Target, profilin from Boreoeutheria: MSHLQNLLLDTLLGTKHVDSAALIKLQERSLCVASPGFSMMPHDIRTLVNGFAKNPLQTRREGLYFKEKDYKCIRADDYSLYAKNENTGVVVVKTHLYLLVATYIEGMYPSVCVEATEKLGEYLRRKGN

Starting design, a 63-residue minibinder: MTAEELFEKHAADLVRLAARYIKTGSKKALDAYEAFGEKHFGDTPEGREIFASRIRFIKALKQ

Structure prediction before any mutation:
């Protein structure tokens, strides 16, 4: 298991408030690292990448159709995108080389998922990733 | 007060205490960081879990 995968599992899933997580290589638009059982179709990867390509106000208005669910965008800026559908949600943080993706489901604190994902994203950016 | 507002209120202290542990690795520094978190975030389950997430993160960086 790679160092990056170990860090993702420990700092995100280890909180018990992240259901699944992944790193997507921005240049290749491919899944680099993922939690067990988590996968993304190419169109889902494009959806997340395009969510950062749009004007943030446009992204907030249009929402996000991701993994067969229609999420309402509650925050979008150049580096982060938060979206939710009822008690589930997706948090995406953009770094230099990656999109860091984390999800939460019912029973999990969205605030913990956001906090953990943002901290790992900040760390990766500081390391040049 | 929300967890985000609480973190902003204590941001300078949190940065200082975390940096001390990251720099030294000492149990005393970690204990001080944990005590600060319990004092200011321990009144709600969500606050405790957010702070636990931060502890988990700084420990992962020391490994």
């Amino acid at each position: 298991m790679s160092h990056l995968q170990n860090l993702l599992l420990d700092t995100l899933l280890g909180t018990k408030h992240v259901d699944s997580a992944a790193l997507i290589k921005l240049q290749e638009r491919s899944l680099c690292v993922a939690s067990p059982g988590f996968s993304m179709m190419p169109h889902d990867i494009r959806t997340l990448v395009n969510g950062f390509a749009k004007n943030p106000l446009q992204t907030r208005r249009e929402g996000l159709y991701f993994k067969e669910k229609d999420y309402k965008c509650i925050r979008a800026d150049d580096y982060s995108l938060y979206a939710k559908n009822e008690n589930t949600g997706v948090v995406v943080v953009k770094t230099h080389l990656y999109l860091l993706v984390a999800t939460y489901i019912e029973g999990m604190y969205p605030s913990v998922c956001v906090e953990a994902t943002e901290k790992l994203g900040e760390y990766l950016r500081r390391k040049g990733n | 007060m929300t967890a985000e507002e609480l973190f902003e209120k204590h941001a300078a202290d949190l940065v200082r205490l975390a940096a001390r542990y990251i720099k030294t690795g000492s149990k005393k520094a970690l204990d001080a960081y944990e005590a600060f978190g319990e004092k200011h975030f321990g009144d709600t389950p969500e606050g405790r879990e957010i702070f636990a997430s931060r502890i988990r993160f700084i420990k992962a960086l020391k490994q």

The site comprised two helical stretches of profilin, Asp10 to Thr15 and Pro110 to Tyr123, with Lys16, His17 and Tyr109 in loops. The binder initially engaged it through helix 3. Binder Glu46, Glu49 and Ile50 lay at the end near target His17, Tyr109 and Ser111. Binder Arg54 and Arg56 formed salt bridges with target Glu115 and Asp10, respectively, while binder Phe57 and Leu61 reached target Tyr123. All structures and binding outcomes here were computed, not measured.

The first mutant changed binder Ala11 to Arg and Val15 to Trp, both in helix 1. Put simply, the pair was predicted to make the binder stick more tightly. Neither original residue had held a lasting contact, whereas Arg11 formed a salt bridge with target Glu115 and Trp15 lay against target Lys119. The binder shifted, bringing its Glu4 and Phe7 onto the target too. Recruiting a second helix probably helped, though neither substitution could be credited alone. Both entered the running best.

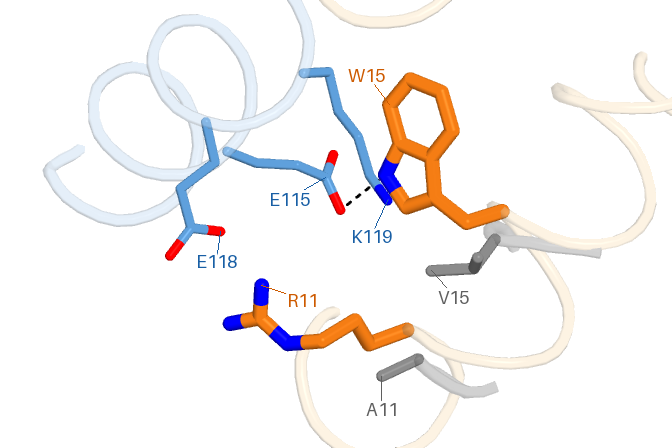
Binder Ala11 to Arg and Val15 to Trp near target Glu115, Glu118 and Lys119, with the old binder overlaid on the new pose (old side chains gray, new ones orange, target residues blue). Dashes in these pictures mark polar contacts in a single prediction; the text follows the consensus of the predictions, so the two can differ.

Binder Ile58 to Val shortened a helix 3 side chain. Binding-wise, this mutant was predicted to be improved, and it became the running best. Neither residue touched the target consistently, so the contacts did not explain the gain.

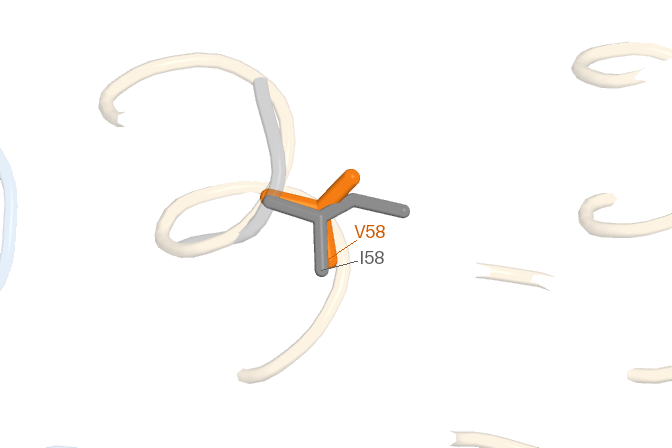
Binder Ile58 to Val, with no target residue near enough to draw.

Binder Ala60 to Tyr followed, also in helix 3. Here the substitution sharply lowered predicted binding. Alanine had rested against target Asp10 and Thr11; tyrosine kept those neighbors and reached target Leu7. However, binder Arg56 lost its hydrogen bond to the target Thr15 backbone, suggesting that the bulky ring disturbed the helix's fit.

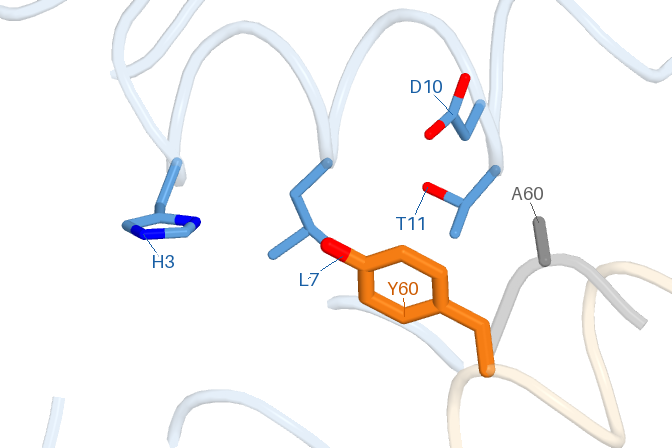
Binder Ala60 to Tyr beside target His3, Leu7, Asp10 and Thr11.

In helix 1, binder Glu4 to His was paired with Arg11 to His. Put simply, this mutant was expected to stick far less tightly than the running best. Glu4 had hydrogen-bonded to the backbone and side chain of target Ser111, which His4 only grazed. His11 hydrogen-bonded to target Glu115 but lacked arginine's salt bridge. Mostly neutral histidine was probably a poor replacement for one or both charged residues.

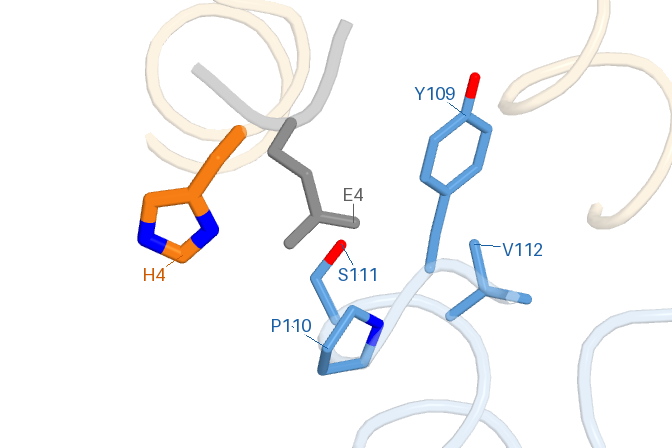
Binder Glu4 to His near target Tyr109, Pro110, Ser111 and Val112.

Binder Ile50 to Leu moved a side-chain branch in helix 3. Binding-wise, the mutant was predicted to be badly impaired. Both residues contacted target Tyr109, but binder Glu49 and Arg56 lost hydrogen bonds to target His17 and Thr15, respectively. Isoleucine's shape may have helped seat the helix.

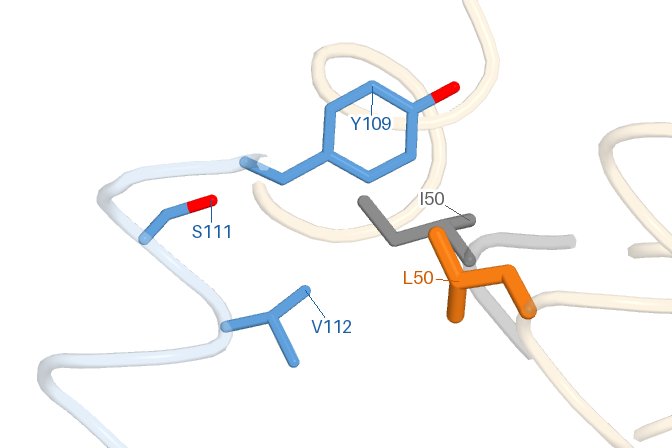
Binder Ile50 to Leu beside target Tyr109, Ser111 and Val112.

Binder Glu4 to Phe and Phe57 to Ile altered both contacting helices. Here the substitutions greatly lowered computed binding. Phe4 lay against target Arg75, Ser111 and Val114 without glutamate's hydrogen bonds. Phe57 had nestled among target Thr11, Thr15, Ala116, Lys119 and Leu120, whereas Ile57 missed Thr15 and Leu120. The binder also moved, and either substitution could have caused the decline.

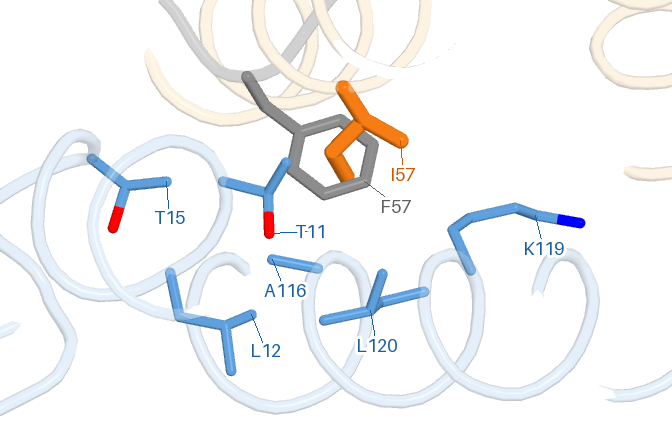
Binder Phe57 to Ile among target Thr11, Thr15, Ala116, Lys119 and Leu120.

Binder Arg56 to Thr came next, in helix 3. Put simply, the modelled binder stuck much less tightly. In the running best, Arg56 hydrogen-bonded to the backbone of target Gly14 and Thr15, despite lying against the similarly charged target Lys16. Threonine merely rested on Gly14, probably too short to make those bonds, and binder Phe57 lost touch with target Leu120.

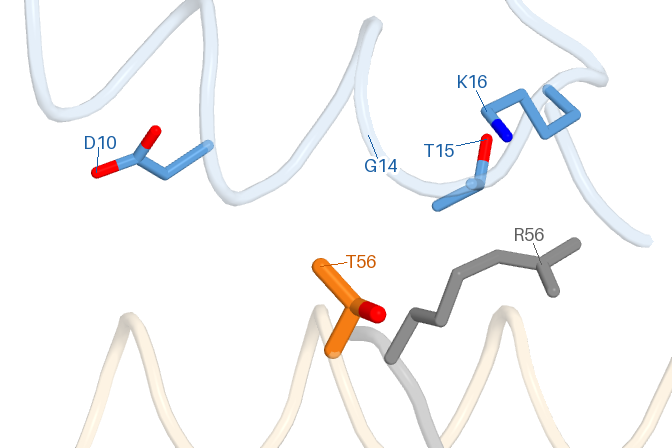
Binder Arg56 to Thr near target Asp10, Gly14, Thr15 and Lys16.

Binder Arg56 to Tyr placed a ring at the same position. Predicted binding was severely impaired. Tyrosine also touched target Gly14 without the backbone hydrogen bonds, and binder Phe57 again lost target Leu120. Size alone apparently could not replace arginine's flexible reach and hydrogen-bond donors.

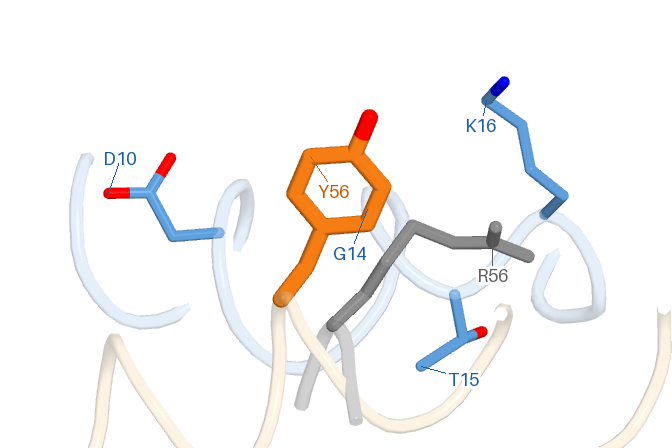
Binder Arg56 to Tyr near target Asp10, Gly14, Thr15 and Lys16.

Binder Glu46 to Ile made an early helix 3 position hydrophobic. Here the substitution lowered expected binding by a wide margin. Glutamate had only brushed target Tyr109, while isoleucine settled against it and binder Ser53 parted from target Val112. These modest changes did not clearly explain so large a drop.

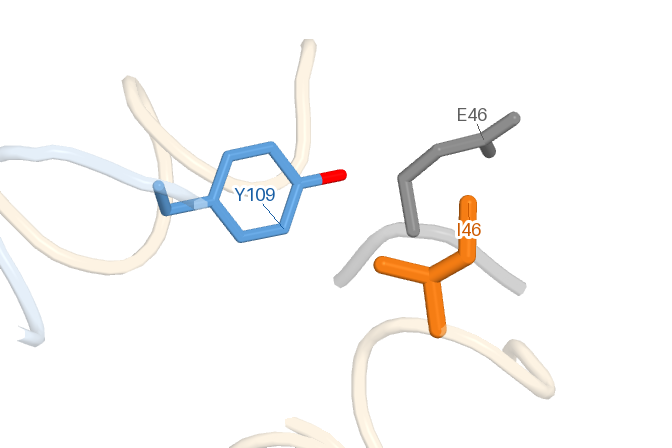
Binder Glu46 to Ile beside target Tyr109.

Binder Ile50 to Leu was then combined with Arg54 to Asn in helix 3. Binding-wise, the mutant was computed to be heavily impaired. Leu50 kept target Tyr109 and added Val112, but Asn54 gave up the salt bridge to target Glu115 and found no stable partner. Since Leu50 alone had already fared poorly, the cost of Asn54 remained uncertain.

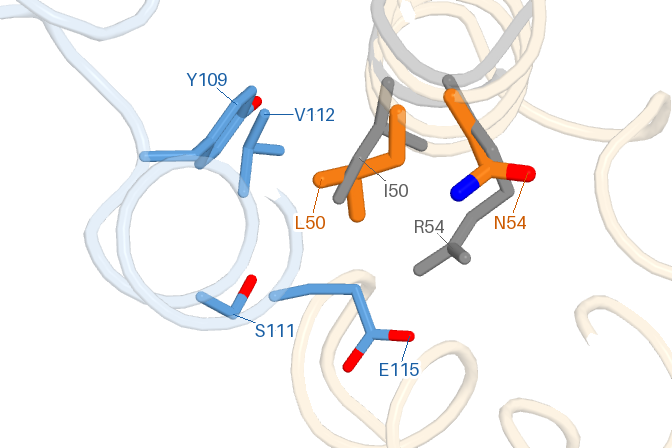
Binder Ile50 to Leu and Arg54 to Asn near target Tyr109, Ser111, Val112 and Glu115.

Binder Phe57 to Gly removed that side chain entirely. Put simply, the binder was predicted to hold on far less tightly. It could not be placed reliably, so its new contacts were unknown. Glycine presumably vacated the space between the target helices and may also have destabilized binder helix 3.

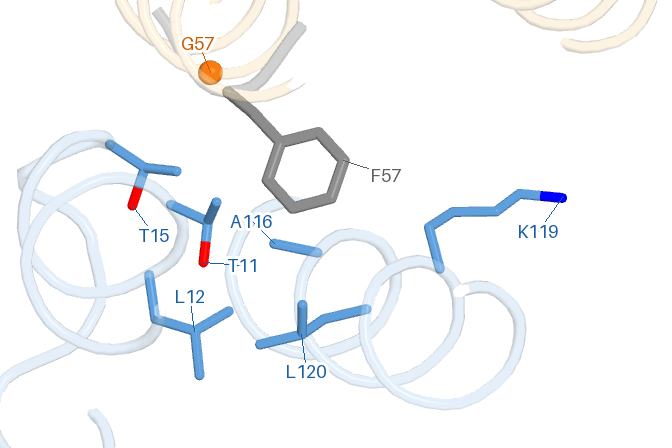
Binder Phe57 to Gly, overlaid on the earlier pose, among target Thr11, Thr15, Ala116, Lys119 and Leu120.

Binder Arg54 to Tyr exchanged a charge for a ring. Binding-wise, the prediction improved, and Tyr54 joined the running best. In place of the salt bridge, tyrosine lay against target Glu115 and hydrogen-bonded to it. Binder Glu8 also gained a hydrogen bond to target Ser111, although binder Ser53 left target Val112. With binder Arg11 already pairing with Glu115, close packing may have been worth more than a second positive charge.

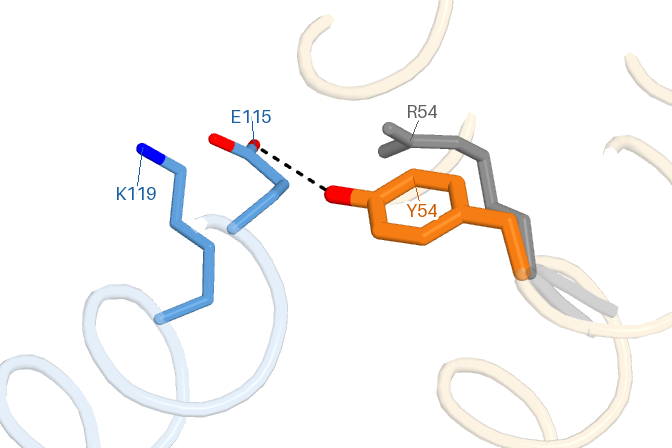
Binder Arg54 to Tyr beside target Glu115 and Lys119.

Binder Ala3 to Tyr and Trp15 to Tyr came together in helix 1. Here the pair steeply lowered predicted binding. Ala3 had skimmed target Tyr109 and Trp15 had leaned on target Lys119, but the mutant's placement was too uncertain to interpret. Crowding at position 3 and a smaller ring at 15 were both possible causes.

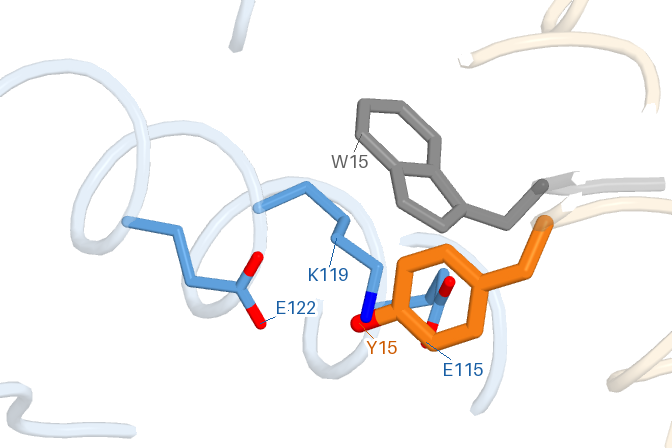
Binder Trp15 to Tyr, overlaid on the earlier pose, near target Glu115, Lys119 and Glu122.

Binder Glu46 to Ser introduced a small polar residue. Put simply, the binder was expected to stick about as before, and the running best kept glutamate. Both residues made only glancing contact with target Tyr109. The charge therefore seemed dispensable, suggesting that isoleucine's earlier penalty came from its shape or hydrophobicity.

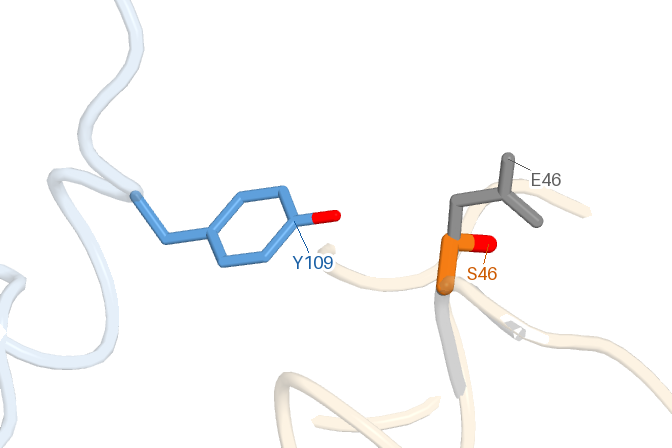
Binder Glu46 to Ser beside target Tyr109.

Binder Glu4 to Asp shortened an acidic side chain. Predicted binding was essentially unchanged, and Glu4 stayed. Aspartate preserved the contact with target Tyr109 and the hydrogen bonds to target Ser111. Either carboxylate apparently suited the start of this target helix, where backbone amides would be exposed.

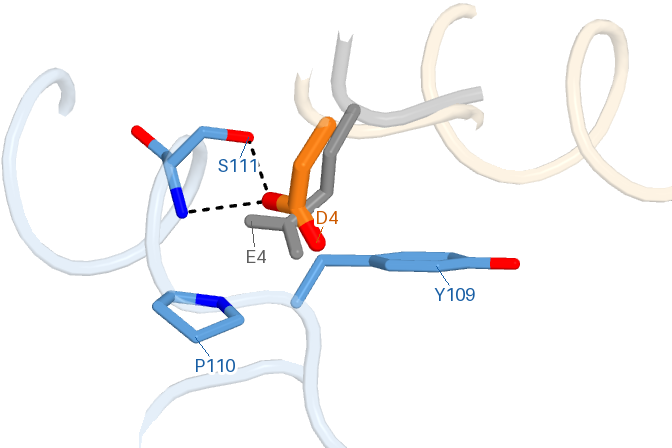
Binder Glu4 to Asp near target Tyr109, Pro110 and Ser111.

Binder Glu49 to Leu replaced an acid in helix 3. Here the substitution greatly lowered modelled binding. Glutamate had hydrogen-bonded to target His17, whereas leucine made no lasting contact. Binder Ser53 gained a hydrogen bond to the target Thr15 backbone as binder Arg56 lost its own. The His17 link probably helped position this edge of the interface.

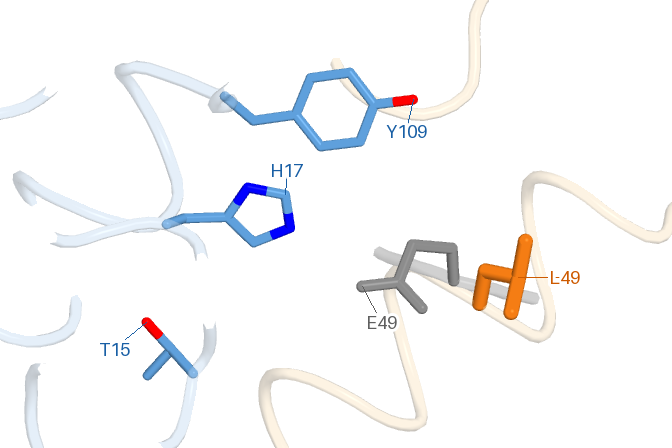
Binder Glu49 to Leu near target Thr15, His17 and Tyr109.

Binder Phe57 to Leu swapped the ring for a branched hydrocarbon. Put simply, the mutant was predicted to stick much less tightly. Like isoleucine, leucine retained target Thr11, Ala116 and Lys119 but missed Thr15 and Leu120. Hydrophobicity without the ring's reach appeared insufficient.

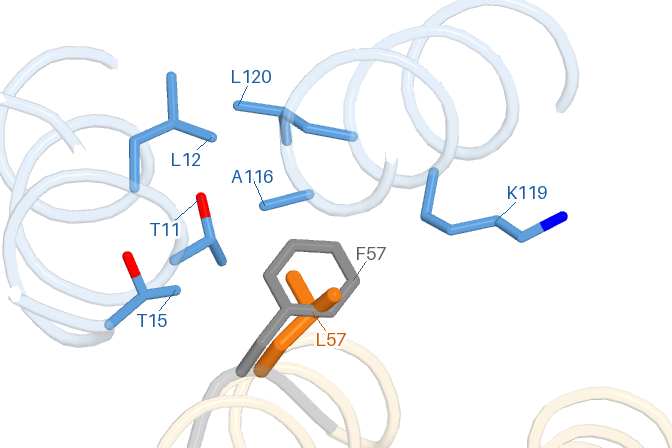
Binder Phe57 to Leu among target Thr11, Thr15, Ala116, Lys119 and Leu120.

The overall best design carried Ala11 to Arg, Val15 to Trp, Arg54 to Tyr and Ile58 to Val. It had a confidently modelled interface and was predicted to bind far better than the starting design.

Final sequence: MTAEELFEKHRADLWRLAARYIKTGSKKALDAYEAFGEKHFGDTPEGREIFASYIRFVKALKQ

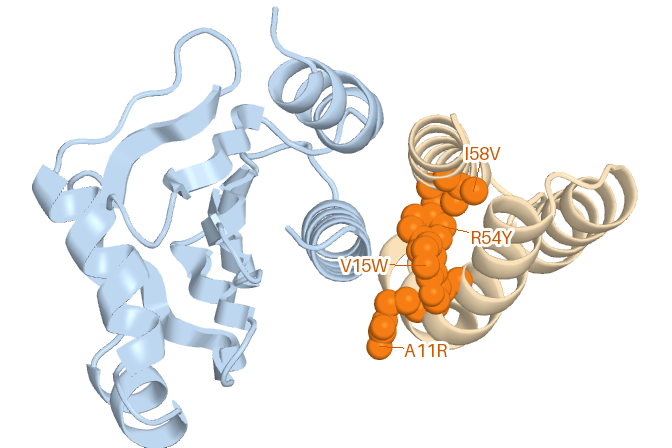
The final complex, with the target pale blue, the binder pale orange and the substituted side chains as orange spheres.

Against this profilin, the predictions favored a binder engaging through both helices 1 and 3. On binder helix 3, they favored Phe57 between the target helices, Arg56 bonding to the target Gly14 and Thr15 backbone, Glu49 facing target His17, Ile50 against target Tyr109, and Tyr54 on target Glu115. On helix 1, they favored Glu or Asp at position 4 for target Ser111, and Arg11 with Trp15, tested only together, for target Glu115 and Lys119. Binder Val58 was preferred for no evident reason. The predictions argued against a smaller residue at binder position 57, threonine or tyrosine at 56, leucine at 49 or 50, isoleucine at 46, and a bulky ring at 60.